# Designing an antibody against a helix-hairpin-helix protein

The target is a helix-hairpin-helix domain-containing protein from the Rhizobium/Agrobacterium group.

Target sequence: MHSRQPTKRSDLVIRSNLPGWLIKALRESGVKRLSRLQQMSDKEVLDLPGVGTRSLQIIRTALAPDQQMH

Starting Fv, with heavy (HC) and light (LC) chains each numbered sequentially: VH: EVQLQQSGAELVRPGALVKLSCKASGFDSKTPYIHWVKQRPEQGLELIGWIDLEDGVTIYDPKFQDKASITADTSSNTAYLQLSSLTSEDTAVYYCARLSRFTNNYWGQGTTLTVSS VL: DIKMTQSPSSMSASLGESVTITCKASRDILNFLSWYQQKPWKSPKTLIYYASKLGDGVPSRFSGSGSGQDYSLTISSLESDDTATYYCLQQFGLSGTFGSGTKLELK

Folding the sequences together gives this model.
């Protein structure tokens, strides 16, 4: 293992750039990893308490093609 | 259903360190957070921070970041509040609570800490 | 950080009256506001959560209202047992902020 200066982002919801109110809603439903959140369908996300269409849009924007365009 | 039982009163000298405990029972698996709240004599309530009992993630109010350390023992469903470098400003009742945004909230009975020379 | 302005700081009222206590947040908190009652030397008791949801076993003469930045607790048909200090709490973000409290005394 090397101790290089990493630049990659954490998979933890608590360390994401999502708004704090949304981070708290996701964690209250047990969604604590971005990888899990990205695997969830739109229906599954909308079924979470405190998560509506605005929240879904924020999530999809935050996890969207910027990461895929590399 | 959720019950929060706190440790007994503490009388300590300035500069000491103290660790208060809060044991949860009847815990709801969907809201495993324990909050710590400070109330100085004849003063209001101040949120210190909270801990997620499932994964140990903690959030502190910035005012308490250098004073308080919140930990948990998941095997016993117990949260701890450690306070360091105690002064008379730390004399207070400390509550643990489960403060949910979408369901009912629960409060422990409080632990009185007296810092006296 | 979200500031909470609770008013009034204290009040006196007569049995049977209605009173209203207010909390104003420094930004929209999306109804993530709770109300608590605390009697001297006792733990706080939950009255209201999610701005308007009544806590278990709480009499319906307690009601919460408001949205955005402005929230109210109304206590109708005051009883002597309502002598207490009342606090709001916002939990919009990852942390939370209590209001400074309102002492209510019955005459």
């Amino acid at each position: 293992m090397h101790s290089r200066q990493p630049t990659k982002r954490s998979d933890l919801v608590i360390r994401s750039n999502l708004p704090g109110w949304l981070i708290k809603a996701l964690r209250e439903s047990g969604v604590k990893r971005l990888s899990r959140l990205q695997q969830m369908s739109d229906k599954e996300v909308l079924d979470l308490p405190g998560v509506g269409t605005r929240s879904l849009q924020i999530i999809r924007t935050a996890l969207a093609p910027d990461q895929q365009m590399h | 259903e959720v019950q929060l039982q706190q440790s007994g009163a503490e009388l300590v000298r300035p500069g000491a360190l103290v660790k208060l405990s809060c044991k949860a029972s009847g815990f709801d698996s969907k809201t495993p957070y324990i909050h710590w709240v400070k109330q100085r004599p004849e003063q209001g309530l101040e949120l210190i921070g909270w801990i997620d009992l499932e994964d140990g993630v903690t959030i502190y109010d910035p005012k308490f970041q250098d004073k308080a350390s919140i930990t948990a023992d998941t095997s016993s469903n117990t949260a701890y509040l450690q306070l360091s470098s105690l002064t008379s400003e730390d004399t207070a009742v400390y509550y643990c609570a489960r403060l949910s945004r979408f369901t009912n909230n629960y409060w422990g009975q409080g632990t009185t800490l007296t810092v006296s020379s | 950080d979200i500031k909470m302005t609770q008013s009034p700081s204290s009040m006196s009222a007569s049995l049977g009256e209605s009173v209203t206590i207010t909390c104003k947040a420094s930004r929209d908190i999306l109804n993530f506001l709770s109300w608590y009652q605390q009697k001297p030397w006792k733990s706080p008791k939950t009255l209201i959560y999610y701005a308007s949801k009544l806590g278990d076993g709480v009499p319906s003469r307690f009601s919460g209202s408001g949205s955005g930045q402005d929230y109210s607790l109304t206590i109708s048909s005051l009883e002597s047992d309502d002598t207490a200090t009342y606090y709001c709490l916002q939990q919009f973000g990852l942390s939370g902020t209590f209001g400074s409290g309102t002492k209510l005394e019955l005459k």

All structures and binding changes here come from computational modelling, not measurement.

## Round 1

Would swapping E to S at HC position 54 and F to W at LC position 92 leave a weaker binder than the starting design?

Prediction: Yes, weaker. HC E54 forms a salt bridge with target K32, and LC F92 packs against target W21. Serine lacks the charge and tryptophan needs more room, but the variant cannot be placed reliably.

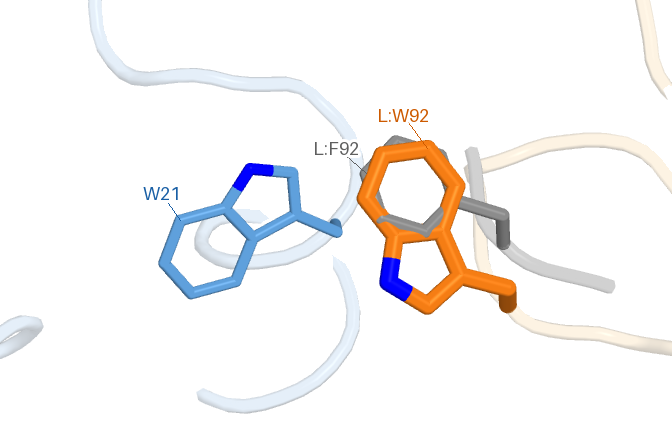
F to W at LC position 92 beside target W21, with the old side chain gray, the new orange and target residues blue. Here and below, any dashes link polar atoms that lie close in one sampled model; the text counts only contacts that most of the models share.

## Round 2

Following K to R at HC position 30 and D to G at HC position 55, how does binding compare with the working design, still the starting antibody?

Prediction: It is far worse. HC K30 only grazes target E28, whereas HC D55 pairs with target R27. No dependable pose emerges, but losing that salt bridge is the likelier cost.

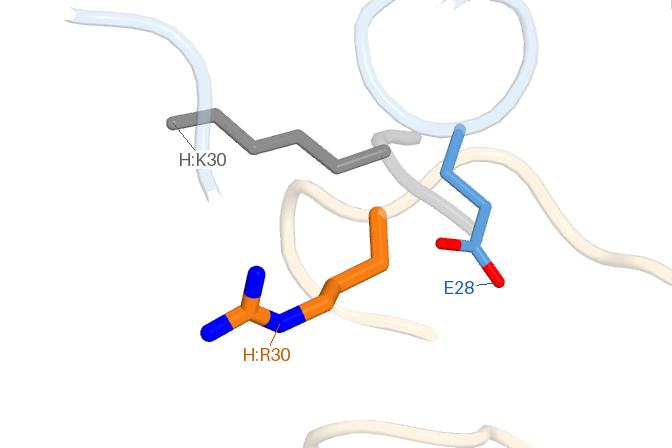
K to R at HC position 30 near target E28, overlaid on the earlier pose.

## Round 3

Would Q to A at LC position 91 and L to Y at LC position 94 disrupt binding?

Prediction: Yes, severely. LC Q91 hydrogen-bonds to target K24, and LC L94 rests on target I14, G20 and I23. The new pose is uncertain; alanine loses a polar group, and tyrosine may crowd the nonpolar patch.

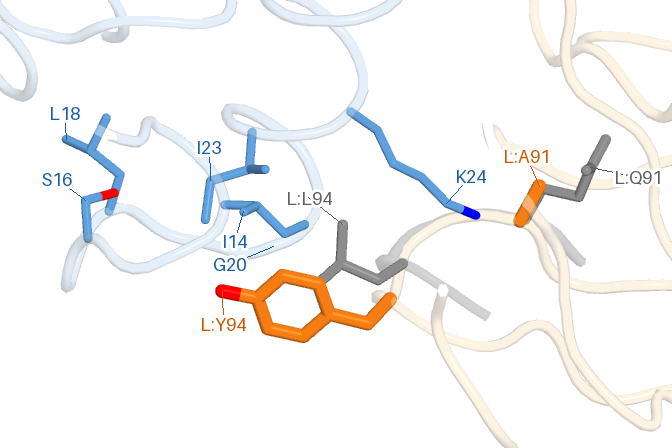
Q to A at LC position 91 and L to Y at LC position 94, with target I14, G20, I23 and K24.

## Round 4

Would a variant with F to V at HC position 102 and G to Y at LC position 93 bind less well?

Prediction: Yes, much less well. HC F102 lies against target E28 and G50, while LC G93 skims target G20, W21 and K24. With no trustworthy pose, valine's short reach and tyrosine's bulk both remain suspects.

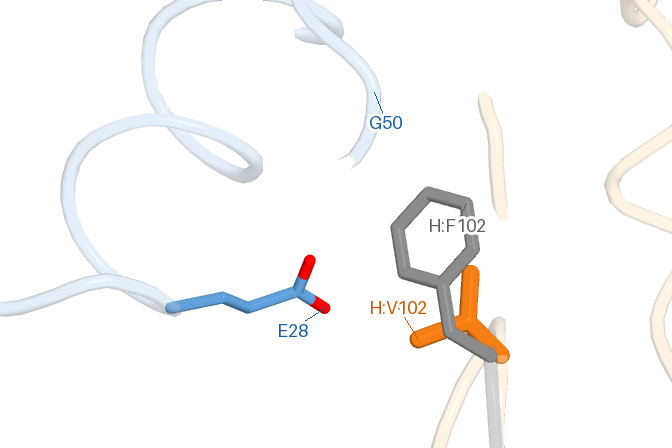
F to V at HC position 102 near target E28 and G50, overlaid on the earlier pose.

## Round 5

After D to H at HC position 52 and L to I at LC position 94, how does the binder compare?

Prediction: It binds far worse. HC D52 bridges target R27 and K32, a job ill suited to mostly neutral histidine. Isoleucine keeps LC 94 nonpolar but changes its shape. The model settles on no convincing arrangement.

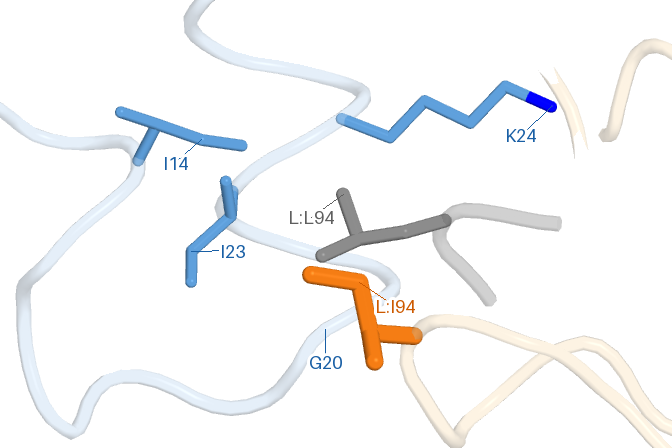
L to I at LC position 94, with target I14, G20, I23 and K24.

## Round 6

Would K to R at HC position 30 and L to F at LC position 30 disturb binding?

Prediction: No, binding looks about the same, and the working design stays. HC R30 brushes target E28 as lysine did, and LC 30 loses only a faint contact with target W21. Tolerance of arginine here points to the glycine swap as round 2's problem.

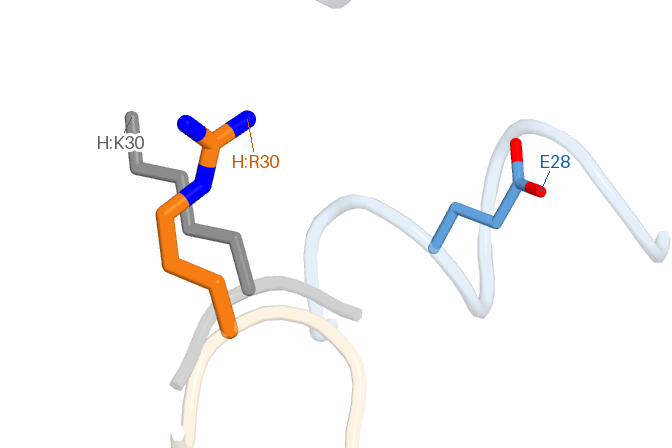
K to R at HC position 30 near target E28.

## Round 7

Would R to L at HC position 101 and G to T at LC position 93 give a weaker binder?

Prediction: No, a stronger one, which becomes the working design. HC 101 gives up its salt bridge with target E28, but leucine packs on target K24, A25 and E28 and hydrogen-bonds to E28 through its backbone. LC T93 adds a backbone hydrogen bond to target K24.

Nearby, HC W50 now meets target K24, HC S100 bonds to target E28, and HC F102 reaches target A25. A closer fit along this helix may outweigh the lost charge pair, though neither swap can claim sole credit.

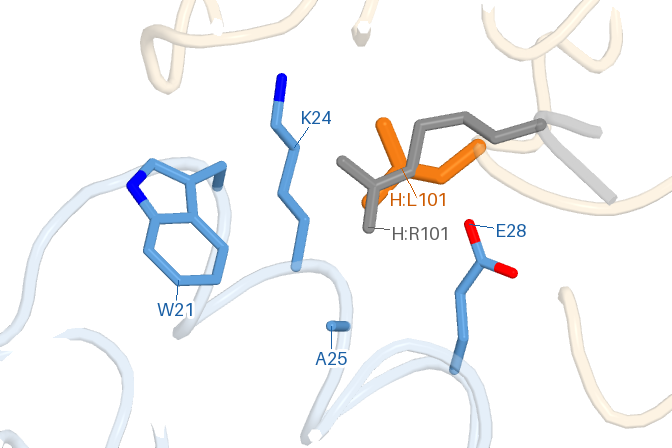
R to L at HC position 101, with target W21, K24, A25 and E28.

## Round 8

Following D to E at HC position 55 and L to F at LC position 94, how does binding compare with the new working design?

Prediction: It is worse. HC E55 keeps the salt bridge to target R27, and LC F94 still covers target G20 and I23. However, HC W50 loses target K24 and HC V57 loses target R27, suggesting that larger side chains push their neighbours away.

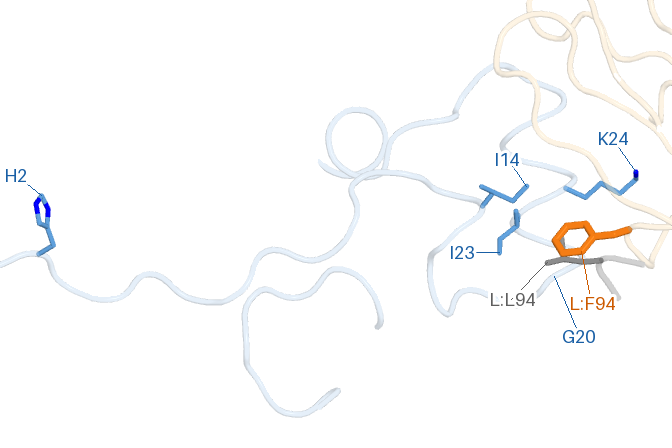
L to F at LC position 94, with target I14, G20, I23 and K24.

## Round 9

Would E to D at HC position 54 and F to L at LC position 32 disrupt binding?

Prediction: No, they enhance it, and both carry forward. HC 54 still pairs with target K32, and LC 32 still packs on target W21. Smaller side chains may fit more comfortably, but the unchanged contacts do not explain the gain.

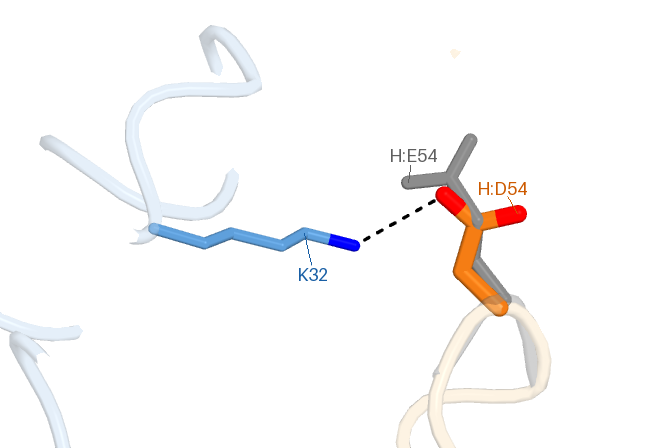
E to D at HC position 54 beside target K32.

## Round 10

Would the variant with F to L at HC position 102 and L to I at LC position 32 bind less well?

Prediction: Yes, less well. HC 102 keeps target P49 and G50 but trades A25 for E28, and LC 32 stays on target W21. HC L101 loses its packing on target E28 and picks up W21, while HC Y33 gains target K24. The shifted seating apparently fits less well.

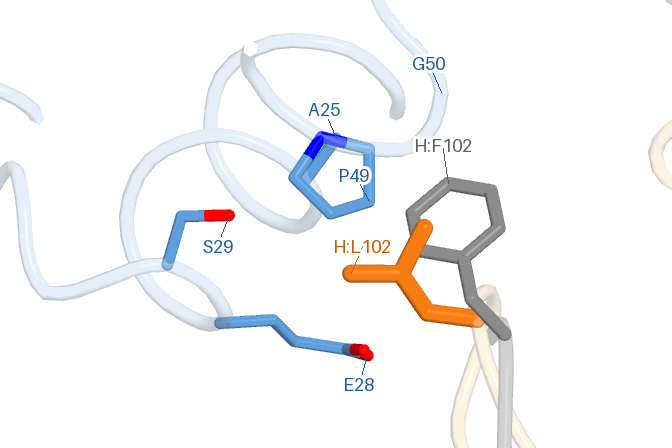
F to L at HC position 102, with target A25, E28, P49 and G50.

## Round 11

After D to T at HC position 28 and Y to V at HC position 33, how does the binder compare?

Prediction: It binds better and becomes the working design. HC 28 makes no lasting contact either way, and HC 33 gives up its packing on target R27. HC T31 now packs on that arginine and hydrogen-bonds to its backbone, while the LC L94 backbone bonds to target K24. Removing the ring may let the loop settle closer, although the swap at HC 28 could also contribute.

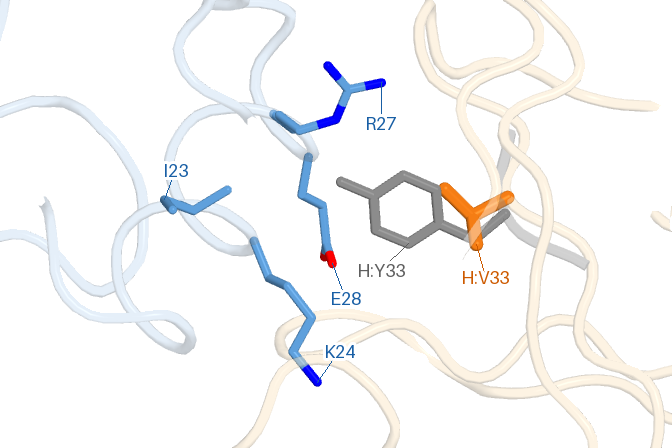
Y to V at HC position 33, with target K24, R27 and E28.

## Round 12

Would D to R at HC position 52 and L to R at LC position 30 disrupt binding?

Prediction: Yes, severely. No reliable pose is found. HC R52 probably repels target R27 and K32, the aspartate's former partners, and LC R30 puts a charge where leucine now packs on target W21.

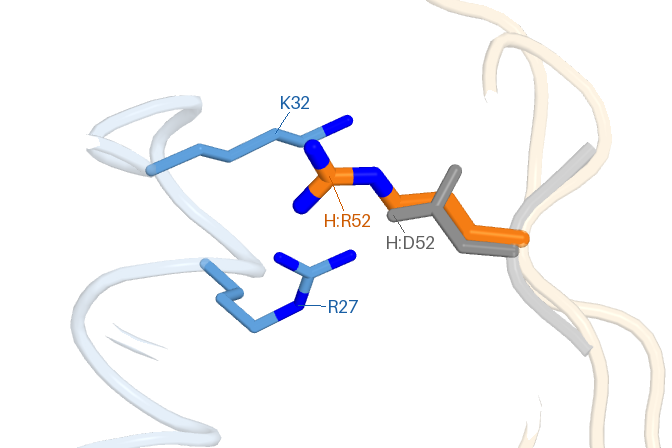
D to R at HC position 52 near target R27 and K32, overlaid on the earlier pose.

## Round 13

Would L to Y at HC position 101 and L to I at LC position 94 weaken binding?

Prediction: Yes, it weakens. HC Y101 leaves target K24 and E28, packing on W21, A25 and G50 and bonding to the G50 backbone. LC I94 keeps target G20 and I23 but loses K24. HC H35 and V33 gain contacts, yet HC T31 loses its packing on target R27 and K32. The new contacts seem to come at the expense of better ones.

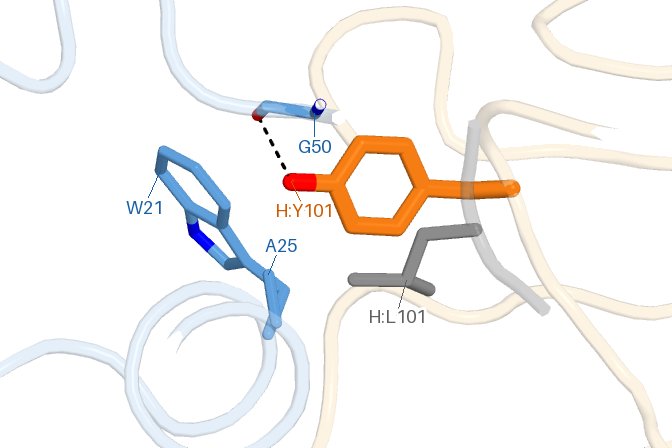
L to Y at HC position 101 near target W21, A25 and G50, with the old binder overlaid on the new pose.

## Round 14

Following F to V at HC position 102 and F to W at LC position 92, how does binding compare?

Prediction: It is worse. LC W92 preserves the packing and backbone hydrogen bond with target W21. HC 102, however, shrinks from covering target A25, E28, P49 and G50 to P49 alone, suggesting valine is too short. HC T31 also loses target R27 and K32, though HC S100 gains a bond to target E28.

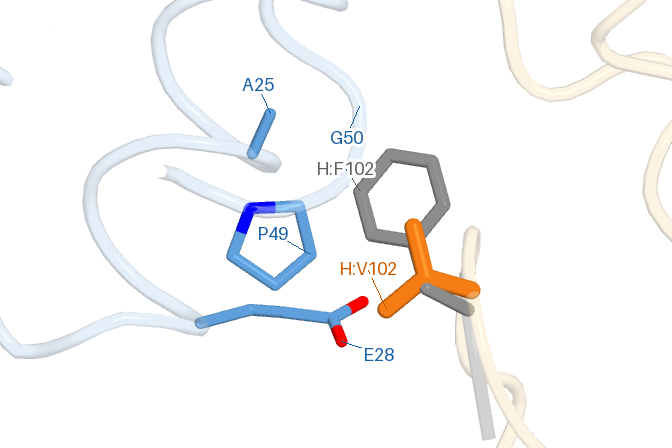
F to V at HC position 102, with target A25, E28, P49 and G50.

## Round 15

Would L to V at LC position 30 and L to D at LC position 32 disrupt binding?

Prediction: Yes, greatly. Both leucines pack against target W21; valine loses steady contact and aspartate hardly reaches it. Uncovering this ring and placing a charge beside it is probably costly. HC T31 again loses target R27 and K32.

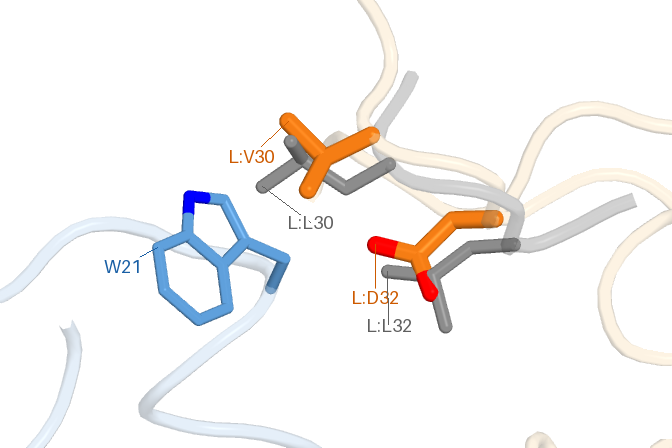
L to V at LC position 30 and L to D at LC position 32 beside target W21.

## Round 16

Would a variant with D to H at HC position 54 and L to D at LC position 94 bind less well?

Prediction: Yes, far less well. Its pose is unresolved. HC 54 loses the acid that pairs with target K32, while LC 94 brings a charge to nonpolar target G20 and I23. Either could hurt.

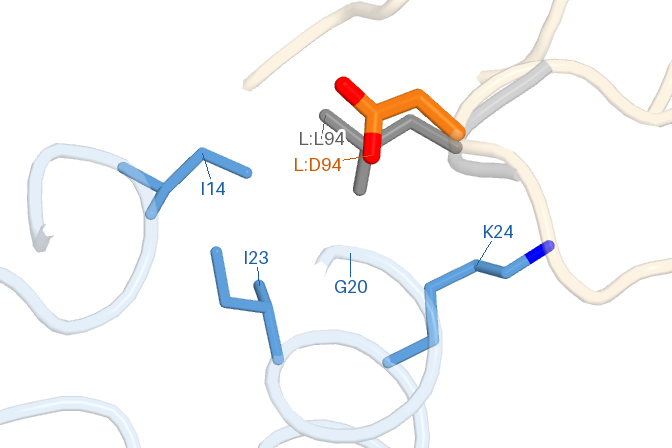
L to D at LC position 94 near target I14, G20, I23 and K24, overlaid on the earlier pose.

## Round 17

After D to E at HC position 52 and D to N at HC position 55, how does the binder compare?

Prediction: It binds far worse. HC E52 still bridges target R27 and K32, but neutral HC N55 only grazes them. HC T31 and V57 stop packing on target R27, and LC L94 loses its bond to target K24. A new bond from HC T31 to target K32 does not compensate. Both charge and length may matter here.

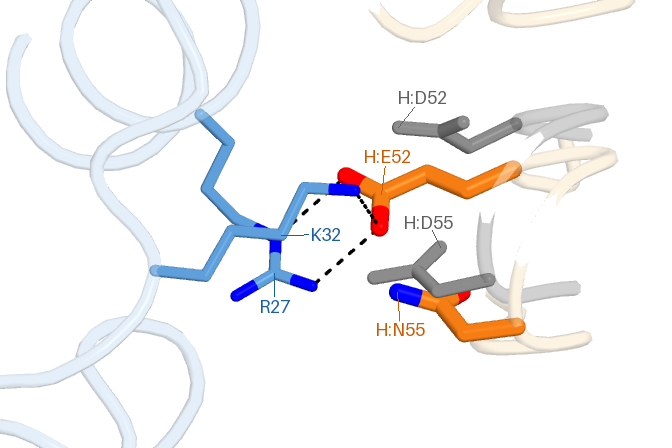
D to E at HC position 52 and D to N at HC position 55, with target R27 and K32.

## Round 18

Would D to T at HC position 55 and F to L at HC position 102 disrupt binding?

Prediction: Yes, severely. The variant has no dependable pose. Threonine cannot form the salt bridge to target R27, and leucine offers less surface to target A25, E28, P49 and G50.

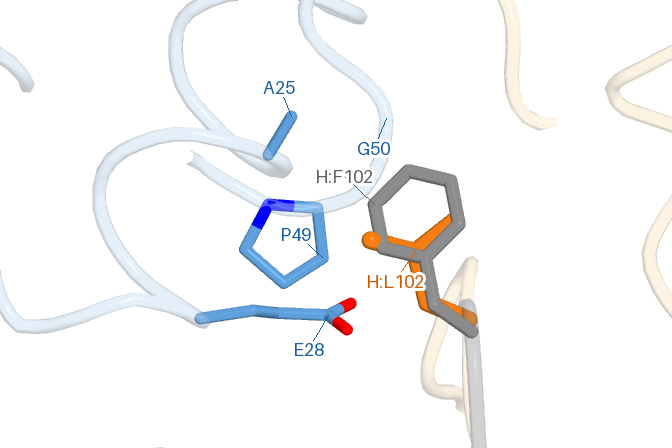
F to L at HC position 102, with target A25, E28, P49 and G50.

## What this target wants

The best design comes from round 11 and carries the swaps of rounds 7, 9 and 11. It has a confidently modelled interface and is predicted to bind far better than the start.

Final sequence: VH: EVQLQQSGAELVRPGALVKLSCKASGFTSKTPVIHWVKQRPEQGLELIGWIDLDDGVTIYDPKFQDKASITADTSSNTAYLQLSSLTSEDTAVYYCARLSLFTNNYWGQGTTLTVSS VL: DIKMTQSPSSMSASLGESVTITCKASRDILNLLSWYQQKPWKSPKTLIYYASKLGDGVPSRFSGSGSGQDYSLTISSLESDDTATYYCLQQFTLSGTFGSGTKLELK

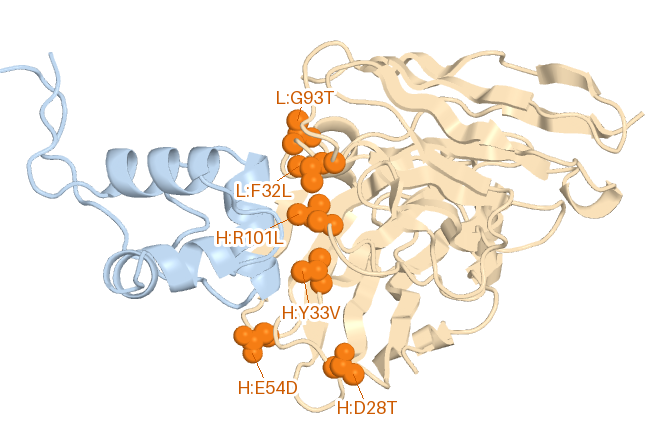
The final complex, with the target pale blue, the binder pale orange and changed side chains as orange spheres.

Because every swap came paired, the preferences at individual positions are inferences. The predictions favor short acids at HC 52, 54 and 55, facing target R27 and K32. They also favor a small residue at HC 33, alongside HC T31 resting on target R27.

Elsewhere they favor well-fitted nonpolar side chains: HC L101 along target K24, A25 and E28; HC F102 reaching target P49 and G50; LC L30, L32 and F92 around target W21; and LC L94 on target G20 and I23. HC W50 and the backbones of LC Q91, T93 and L94 hold target K24.

They argue against neutralizing, reversing or lengthening the acids, shrinking HC F102, putting tyrosine at HC 101, replacing LC L94, or introducing charge against the nonpolar patches.